# Substitutions in a nanobody against a Bacillota oxidoreductase

The target is an NAD-binding Rossmann-fold oxidoreductase from Bacillota, possibly just one domain of it: MERKIRWGLLGSGSIVDRWICGAKQLNDVEIVAVSSRTIESAQKMAQKHDIPLALEYEALLKRTDIDVVYIPVPHPAHKKMAIMAMEHGKSVLVEKPACVNEGELIEVLECAQNNNVFFMYKIFSDDEQDKVIIK

The starting nanobody is: QVQLQESGGGLVQPGGSLRLSCAASGRTSNILAESWFRQAPGKEREFVAVAIRVIGITFYADSVQGRFTVSRDDAKNTVYLQMNSLKPEDTAVYYCAILRLEDGGRFEDYWGQGTQVTVSA

Structure prediction before any mutation:
């Protein structure tokens, strides 16, 4: 039996709406939980898209039934969230980080390697090329 | 459990085009990402392009942005790399790779054997 890739979403904005719509067209994807800055925003997103759980960030990251977390936009604490997720055995997809420097990136990549998970990541800055890093 | 076969490499003149193919066989469900890497002689393997299935978005290395395009034929389990406006610095062995969720809940990467692309007058 093949099981689905189980996702947790850390955001509730329009980019997350687009993400969910695309994911629902796939037969091997399940969205388990959504989180946002407020539980109310997470609840609205969950209800809108029939997602089973709306959780606070930490509660979502501690679940054992999520394989990958999606972080659609940078948040000042998103490095900590990514590290916490990876320390709980979850792979991480970060679409648009705004605040990550080289030192933070090295720390995150070491965490991914130490936990045997994957981290997908795009760096954007005024003077740097866009980069995608797959563990 | 998954086998990848690249094809479409060859010798081409500067400014020319090539289309690489990567056919997947075996257990091809639960793929999170399909990607292309390249390795020139004496250099480290470098990222070229990736397609992330869930978000429908592609990312490209700056050195190929605007010249290379990734696409997918789901019916054939095949991903393509269209390479236009080729330059001598694009000369490399090109590898496709996928990231797949395995039964134990871990992601594993799978790699093809590579196909040579040579851009020379």
């Amino acid at each position: 039996m093949e099981r689905k890739i189980r996702w947790g979403l850390l955001g509730s904005g329009s980019i997350v709406d687009r993400w969910i719509c695309g994911a629902k067209q796939l037969n091997d994807v399940e969205i388990v939980a959504v989180s946002s800055r407020t539980i109310e925003s997470a609840q609205k997103m969950a209800q809108k898209h029939d997602i089973p759980l709306a959780l606070e960030y930490e509660a979502l990251l501690k679940r054992t039934d999520i394989d990958v977390v999606y972080i659609p936009v940078p948040h000042p604490a998103h490095k900590k969230m990514a590290i916490m997720a990876m320390e709980h055995g979850k792979s991480v997809l970060v679409e648009k980080p705004a605040c990550v420097n080289e030192g933070e990136l090295i720390e995150v990549l070491e965490c991914a390697q130490n936990n045997n998970v994957f981290f997908m990541y795009k760096i954007f800055s005024d003077d740097e090329q866009d980069k995608v890093i797959i563990k | 459990q998954v086998q990848l076969q690249e094809s479409g490499g060859g010798l081409v003149q500067p400014g020319g085009s090539l289309r690489l193919s990567c056919a997947a066989s075996g257990r091809t469900s639960n793929i999170l990402a399909e990607s292309w890497f390249r390795q020139a002689p004496g250099k480290e393997r470098e990222f070229v392009a990736v397609a992330i299935r869930v978000i429908g978005i592609t990312f490209y290395a700056d050195s190929v942005q605007g010249r290379f395009t990734v696409s997918r034929d789901d019916a054939k389990n095949t991903v393509y790399l269209q390479m236009n406006s080729l330059k001598p610095e694009d000369t490399a062995v090109y590898y496709c790779a996928i990231l797949r969720l395995e039964d134990g809940g871990r992601f594993e990467d799978y790699w093809g054997q590579g196909t040579q692309v040579t851009v020379s007058a």

The site is largely hydrophobic. Target strands supply Ile5, Trp7, Val68, Leu93, Phe118, Met120 and Val132, a helix adds Trp19 and Ala23, and charged residues such as Glu2, Arg3 and Asp28 lie along the edge. All three of the nanobody's CDR loops take part, along with framework residues Phe47 and Asp62. Numbering is sequential along each chain and follows no antibody scheme.

All structures and binding outcomes here are computed, and none has been measured. Each variant is made from, and compared with, the best design so far, called the parent.

## Ser29Tyr

Carrying Ser29Tyr, the nanobody is predicted to bind worse than the parent. Ser29, in CDR1, hydrogen-bonds to target Glu2. Tyrosine keeps a hydroxyl but holds it at the end of a large ring, which may not fit here. The variant has no reliable modelled placement, so the cause is uncertain. Ser29 stays.

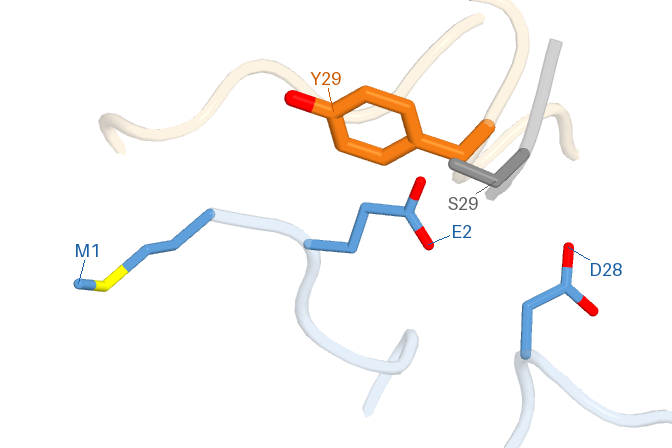
Ser29Tyr is shown near target Met1, Glu2 and Asp28, with the old side chain gray, the new one orange and target residues blue. These views use one predicted model apiece and draw its polar contacts as dashes; only those that persist from model to model count as bonds in the text.

## Phe59Trp

Judged against the parent, Phe59Trp confers improved predicted binding. In CDR2, Phe59 lies against target Lys122 and Val132. Tryptophan keeps Lys122 and reaches Leu93, Met120 and Tyr121, although Val132 drops from its contacts in this model. The larger ring system probably covers more of the nonpolar strand surface. This variant becomes the parent.

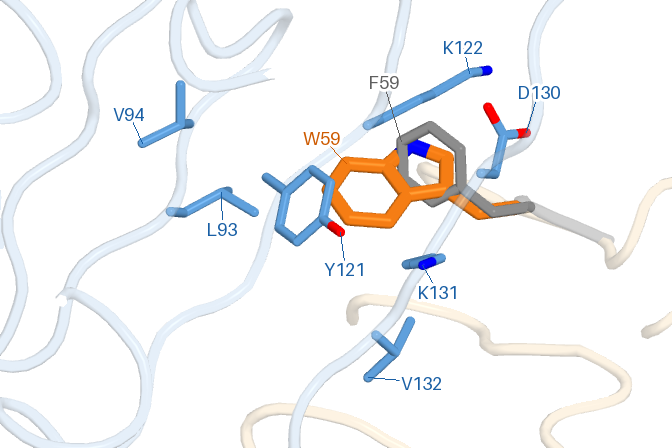
Phe59Trp is shown with target Leu93, Tyr121, Lys122 and Val132.

## Val54Tyr/Leu101Lys

On this prediction, Val54Tyr/Leu101Lys would make binding much weaker. Val54, in CDR2, nestles among target Trp7, Trp19, Ala23 and Leu26, while Leu101, in CDR3, contacts target Arg3, Ile5 and Asp67. The variant cannot be positioned with confidence. Tyrosine may crowd the hydrophobic pocket, and lysine brings a positive charge near Arg3 as well as Asp67, but the two effects cannot be separated. Neither substitution is kept.

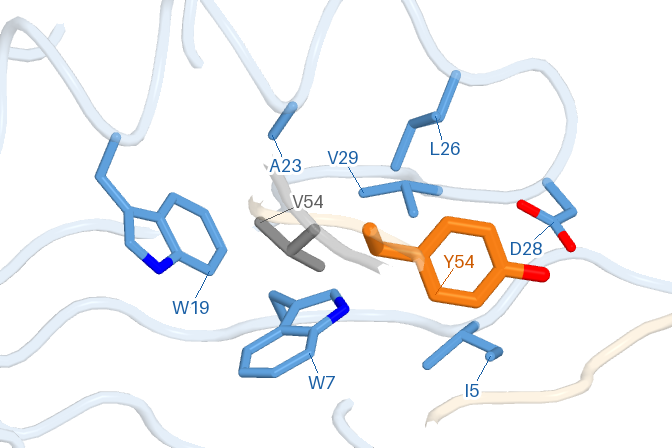
Val54Tyr is laid onto the parent's pose, among target Trp7, Trp19, Ala23 and Leu26.

## Leu32Met

Once Leu32Met is introduced, the nanobody is expected to bind about as tightly as before. Both side chains at this CDR1 position rest against target Trp7 and Phe118. Methionine is nonpolar and close to leucine in volume, so it plausibly fills the same space. The parent keeps Leu32.

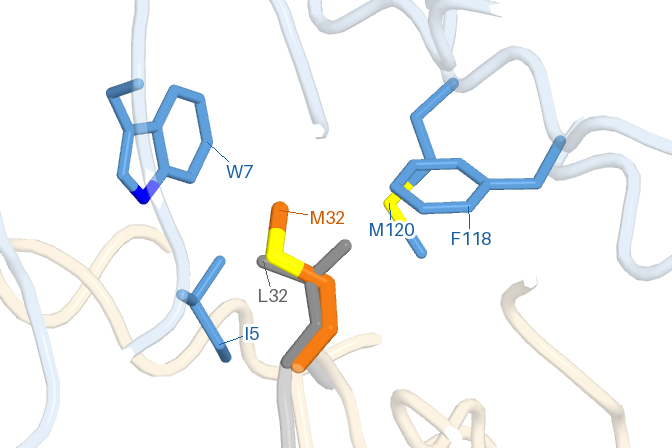
Leu32Met is shown beside target Ile5, Trp7, Phe118 and Met120.

## Val54Leu

With Val54Leu, the nanobody is predicted to bind far worse than the parent. Valine's fit among target Trp7, Trp19, Ala23 and Leu26 gives way to an uncertain binding arrangement. Leucine is also hydrophobic, but is one carbon larger and branches farther from the backbone. The pocket therefore seems to select for size and shape, which also fits the earlier tyrosine variant. Val54 stays.

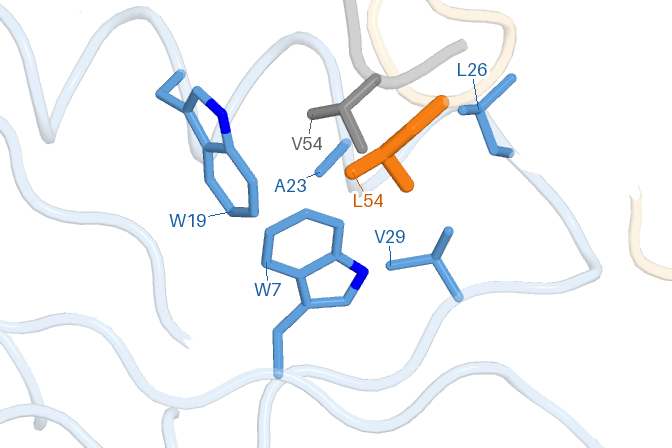
Val54Leu is shown among target Trp7, Trp19, Ala23, Leu26 and Val29.

## Phe107Glu

Relative to the parent, Phe107Glu greatly diminishes predicted binding. The CDR3 ring of Phe107 sits on target Ile5, Val68, Ser91 and Phe118, and no dependable pose emerges with glutamate. Removing the ring and placing a carboxylate on this mostly nonpolar patch are both likely to be costly, since charged groups resist leaving water. The substitution is dropped.

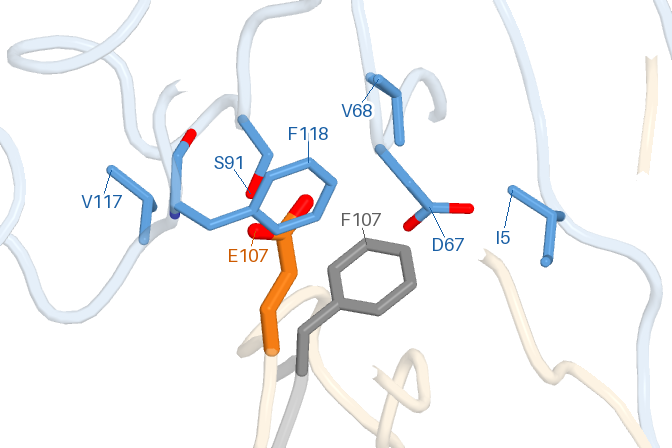
Phe107Glu is overlaid on the parent's pose, near target Ile5, Val68, Ser91 and Phe118.

## Arg106Pro

By this estimate, Arg106Pro would leave binding about the same. Either residue at this CDR3 position only grazes target Asn116. Elsewhere, nanobody Leu32 and Leu99 gain contact with target Met120 as Ile52 loses it, and Phe107 reaches target Asp67. Tolerance of so different a residue suggests that this side chain contributes little. Arg106 stays in the parent.

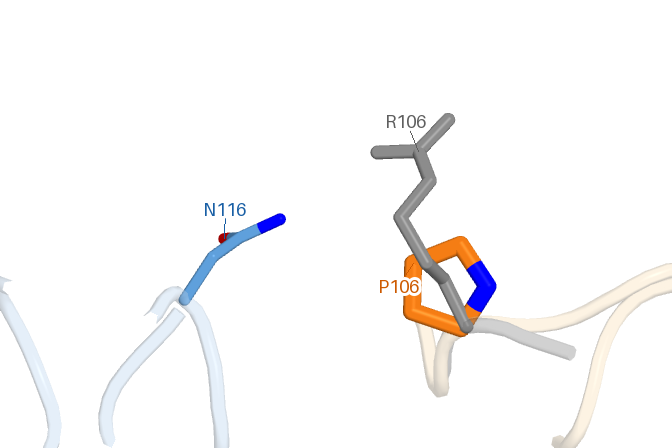
Arg106Pro is shown next to target Asn116.

## Leu32Val

Once Leu32Val is introduced, the nanobody becomes a much weaker binder in the model. Leucine reaches target Trp7 and Phe118, whereas the valine variant finds no convincing placement. Since methionine is tolerated, reach seems to matter: valine is shorter, branches next to the backbone and may leave a gap beside the aromatic rings. Leu32 is retained.

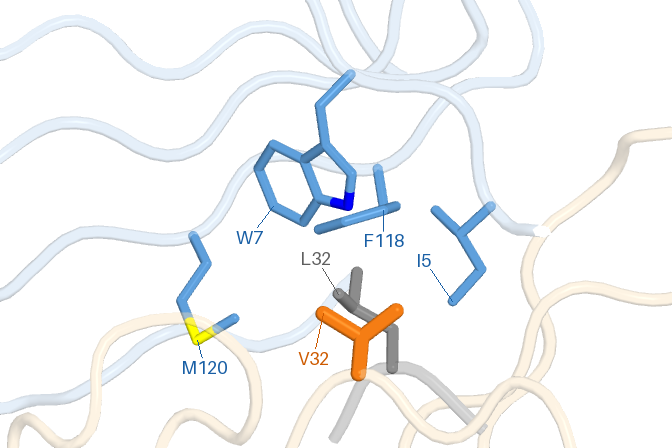
Leu32Val is shown with target Ile5, Trp7, Phe118 and Met120.

## Phe107Met

Carrying Phe107Met, the nanobody is expected to bind far worse than the parent. Phenylalanine covers target Ile5, Val68, Ser91 and Phe118, and with methionine the position of the nanobody is again unresolved. Methionine is uncharged, so charge alone cannot account for both results here. The patch probably needs the broad, rigid face of a ring. Phe107 stays.

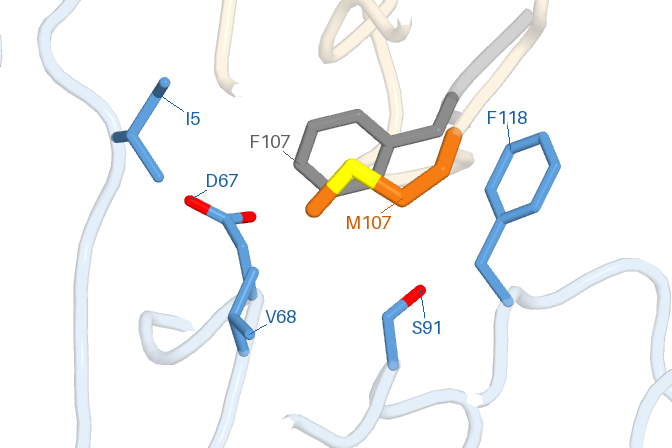
Phe107Met is shown against target Ile5, Val68, Ser91 and Phe118.

## Asn30Leu

Judged against the parent, Asn30Leu confers greatly improved predicted binding. In CDR1, Asn30 hydrogen-bonds to target Glu2 and the backbone of Arg3, and touches Ile5. Leucine gives up those two bonds and lies along Arg3, Lys4 and Ile5, while the backbone hydrogen bond from position 30 to target Asp28 survives. Nanobody Leu32 also gains target Val68, and Arg106 settles against target Asn116.

Meanwhile, target Glu2 loses its salt bridges to nanobody Arg27 and Arg100 and its hydrogen bond to Ser29. Exposed polar pairs compete with water, so nonpolar packing plausibly outweighs them. This also suggests that Ser29Tyr involves more than a lost hydrogen bond. Asn30Leu is carried forward.

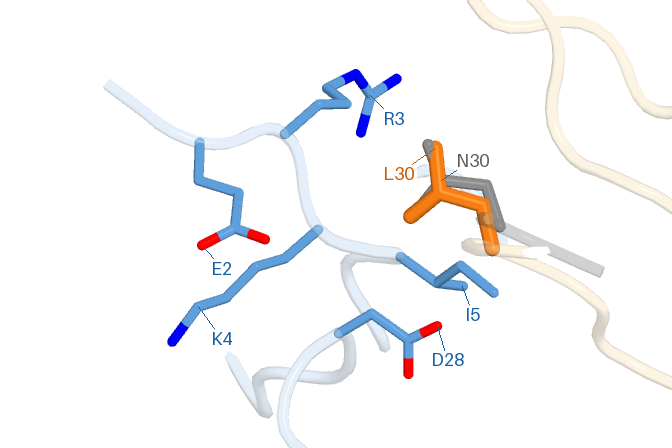
Asn30Leu is shown with target Glu2, Arg3, Lys4, Ile5 and Asp28.

## Ile55Gly/Arg106Lys

On this prediction, Ile55Gly/Arg106Lys would make binding stronger. Ile55, in CDR2, leans on target Trp19 and Gly22, while glycine scarcely meets Trp19. In CDR3, Arg106's packing against target Asn116 becomes a light brush of lysine past Asn115 and Asn116. Both positions lose contact, but nanobody Val54 now reaches target Val29. Glycine may let the loop seat Val54 more deeply, although neither substitution is tested alone and neither can take the credit. Both enter the parent.

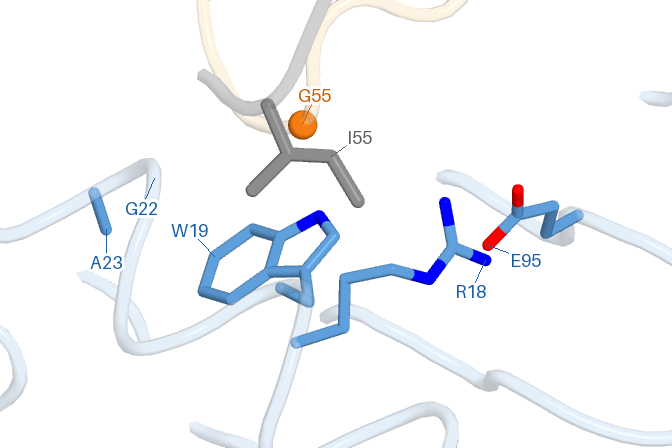
Ile55Gly is shown near target Trp19, Gly22 and Ala23.

## Gly104Ser

With Gly104Ser in place, the nanobody is predicted to bind neither more tightly nor more weakly. Neither residue at this CDR3 position makes a consistent contact with the target, so the added hydroxyl presumably stays in solvent. The parent keeps Gly104.

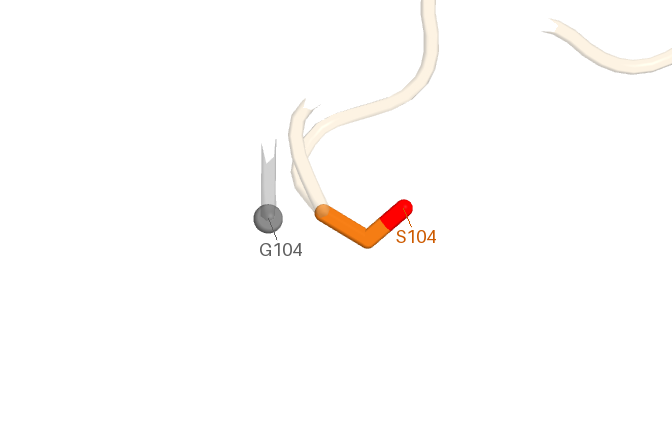
Gly104Ser is shown with no target residue close enough to be drawn.

## Phe107Pro

Carrying Phe107Pro, the nanobody binds far worse than the parent in the model. Proline keeps contact with target Phe118 but leaves Ile5, Val68 and Ser91 for Asn116 and Val117, with a backbone hydrogen bond to Lys135. Nanobody Ser29 bonds to target Glu2 again and Arg53 forms a salt bridge with target Asp28, while Leu30 loses its backbone bond to Asp28. The new contacts apparently cannot replace the aromatic ring's coverage. Phe107 remains.

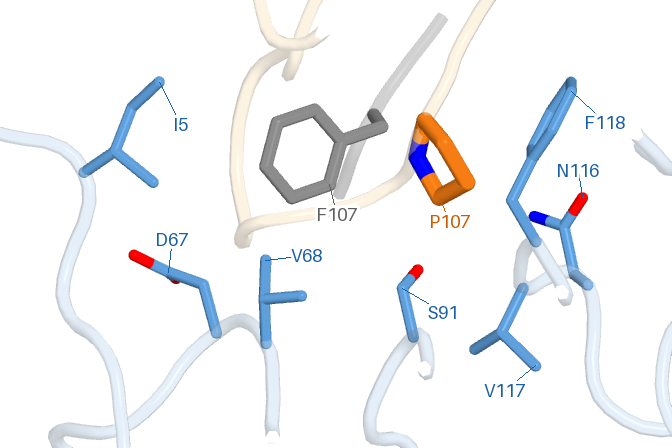
Phe107Pro is shown with target Ile5, Val68, Ser91, Asn116, Val117 and Phe118.

## Leu30Gly

Compared with the parent, Leu30Gly diminishes predicted binding. Glycine preserves the backbone hydrogen bond to target Asp28 but loses leucine's packing on Arg3, Lys4 and Ile5. A new salt bridge from nanobody Arg53 to Asp28 does not make up the difference. This supports the inference that leucine's own packing helps, beyond simply removing asparagine. Leu30 is kept.

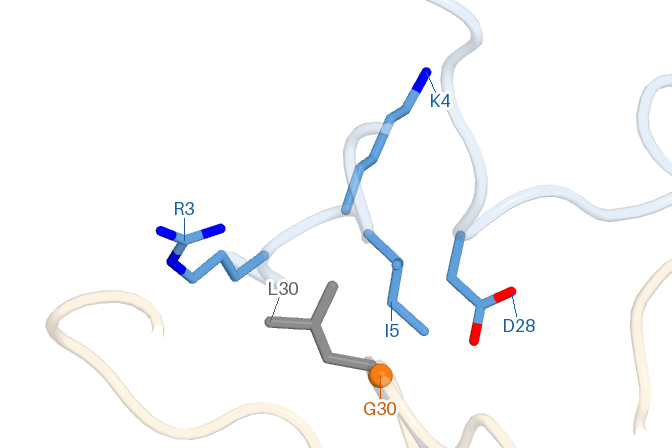
Leu30Gly is shown beside target Arg3, Lys4, Ile5 and Asp28.

## Ile57Asn

By this calculation, Ile57Asn would make binding essentially no different. In CDR2, isoleucine rests against target Glu95, and asparagine hydrogen-bonds to it instead. The two interactions appear to be of similar value. The parent keeps Ile57.

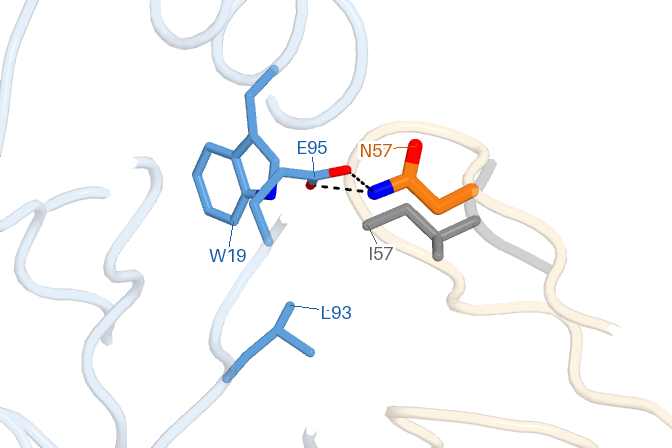
Ile57Asn is shown with target Trp19, Leu93 and Glu95.

## The final design

The best design overall carries Asn30Leu/Ile55Gly/Phe59Trp/Arg106Lys: QVQLQESGGGLVQPGGSLRLSCAASGRTSLILAESWFRQAPGKEREFVAVAIRVGGITWYADSVQGRFTVSRDDAKNTVYLQMNSLKPEDTAVYYCAILRLEDGGKFEDYWGQGTQVTVSA

It is predicted to bind far better than the starting nanobody, with moderate confidence in the modelled interface.

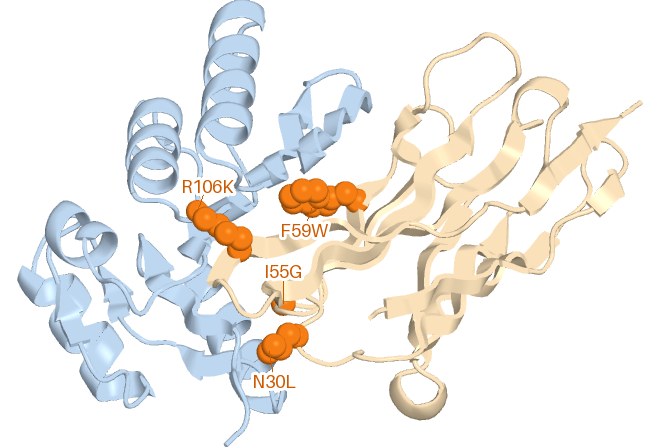
The whole final complex is shown with the target pale blue, the nanobody pale orange and side chains that differ from the start as orange spheres.

## What this target wants from a binder

The predictions favor nonpolar side chains matched in shape to each part of the site. Nanobody position 30 favors leucine along target Arg3, Lys4 and Ile5. Position 32 needs the reach of leucine or methionine toward target Trp7 and Phe118. Position 54 suits a compact valine between target Trp7, Trp19, Ala23 and Leu26. Position 59 favors tryptophan across target Leu93, Met120, Tyr121 and Lys122, and position 107 favors phenylalanine over target Ile5, Val68, Ser91 and Phe118.

Nanobody Phe47, Ile52, Leu99 and Leu101 add further packing, but none is varied alone. Positions 57, 104 and 106 tolerate the changes tried, and Gly55 with Lys106 is favored as a pair.

The predictions argue against tyrosine at 29, a shorter side chain at 30 or 32, a larger one at 54, and loss of the aromatic ring at 107. They also argue against giving up nonpolar packing to gain hydrogen bonds or salt bridges at the edge of the site.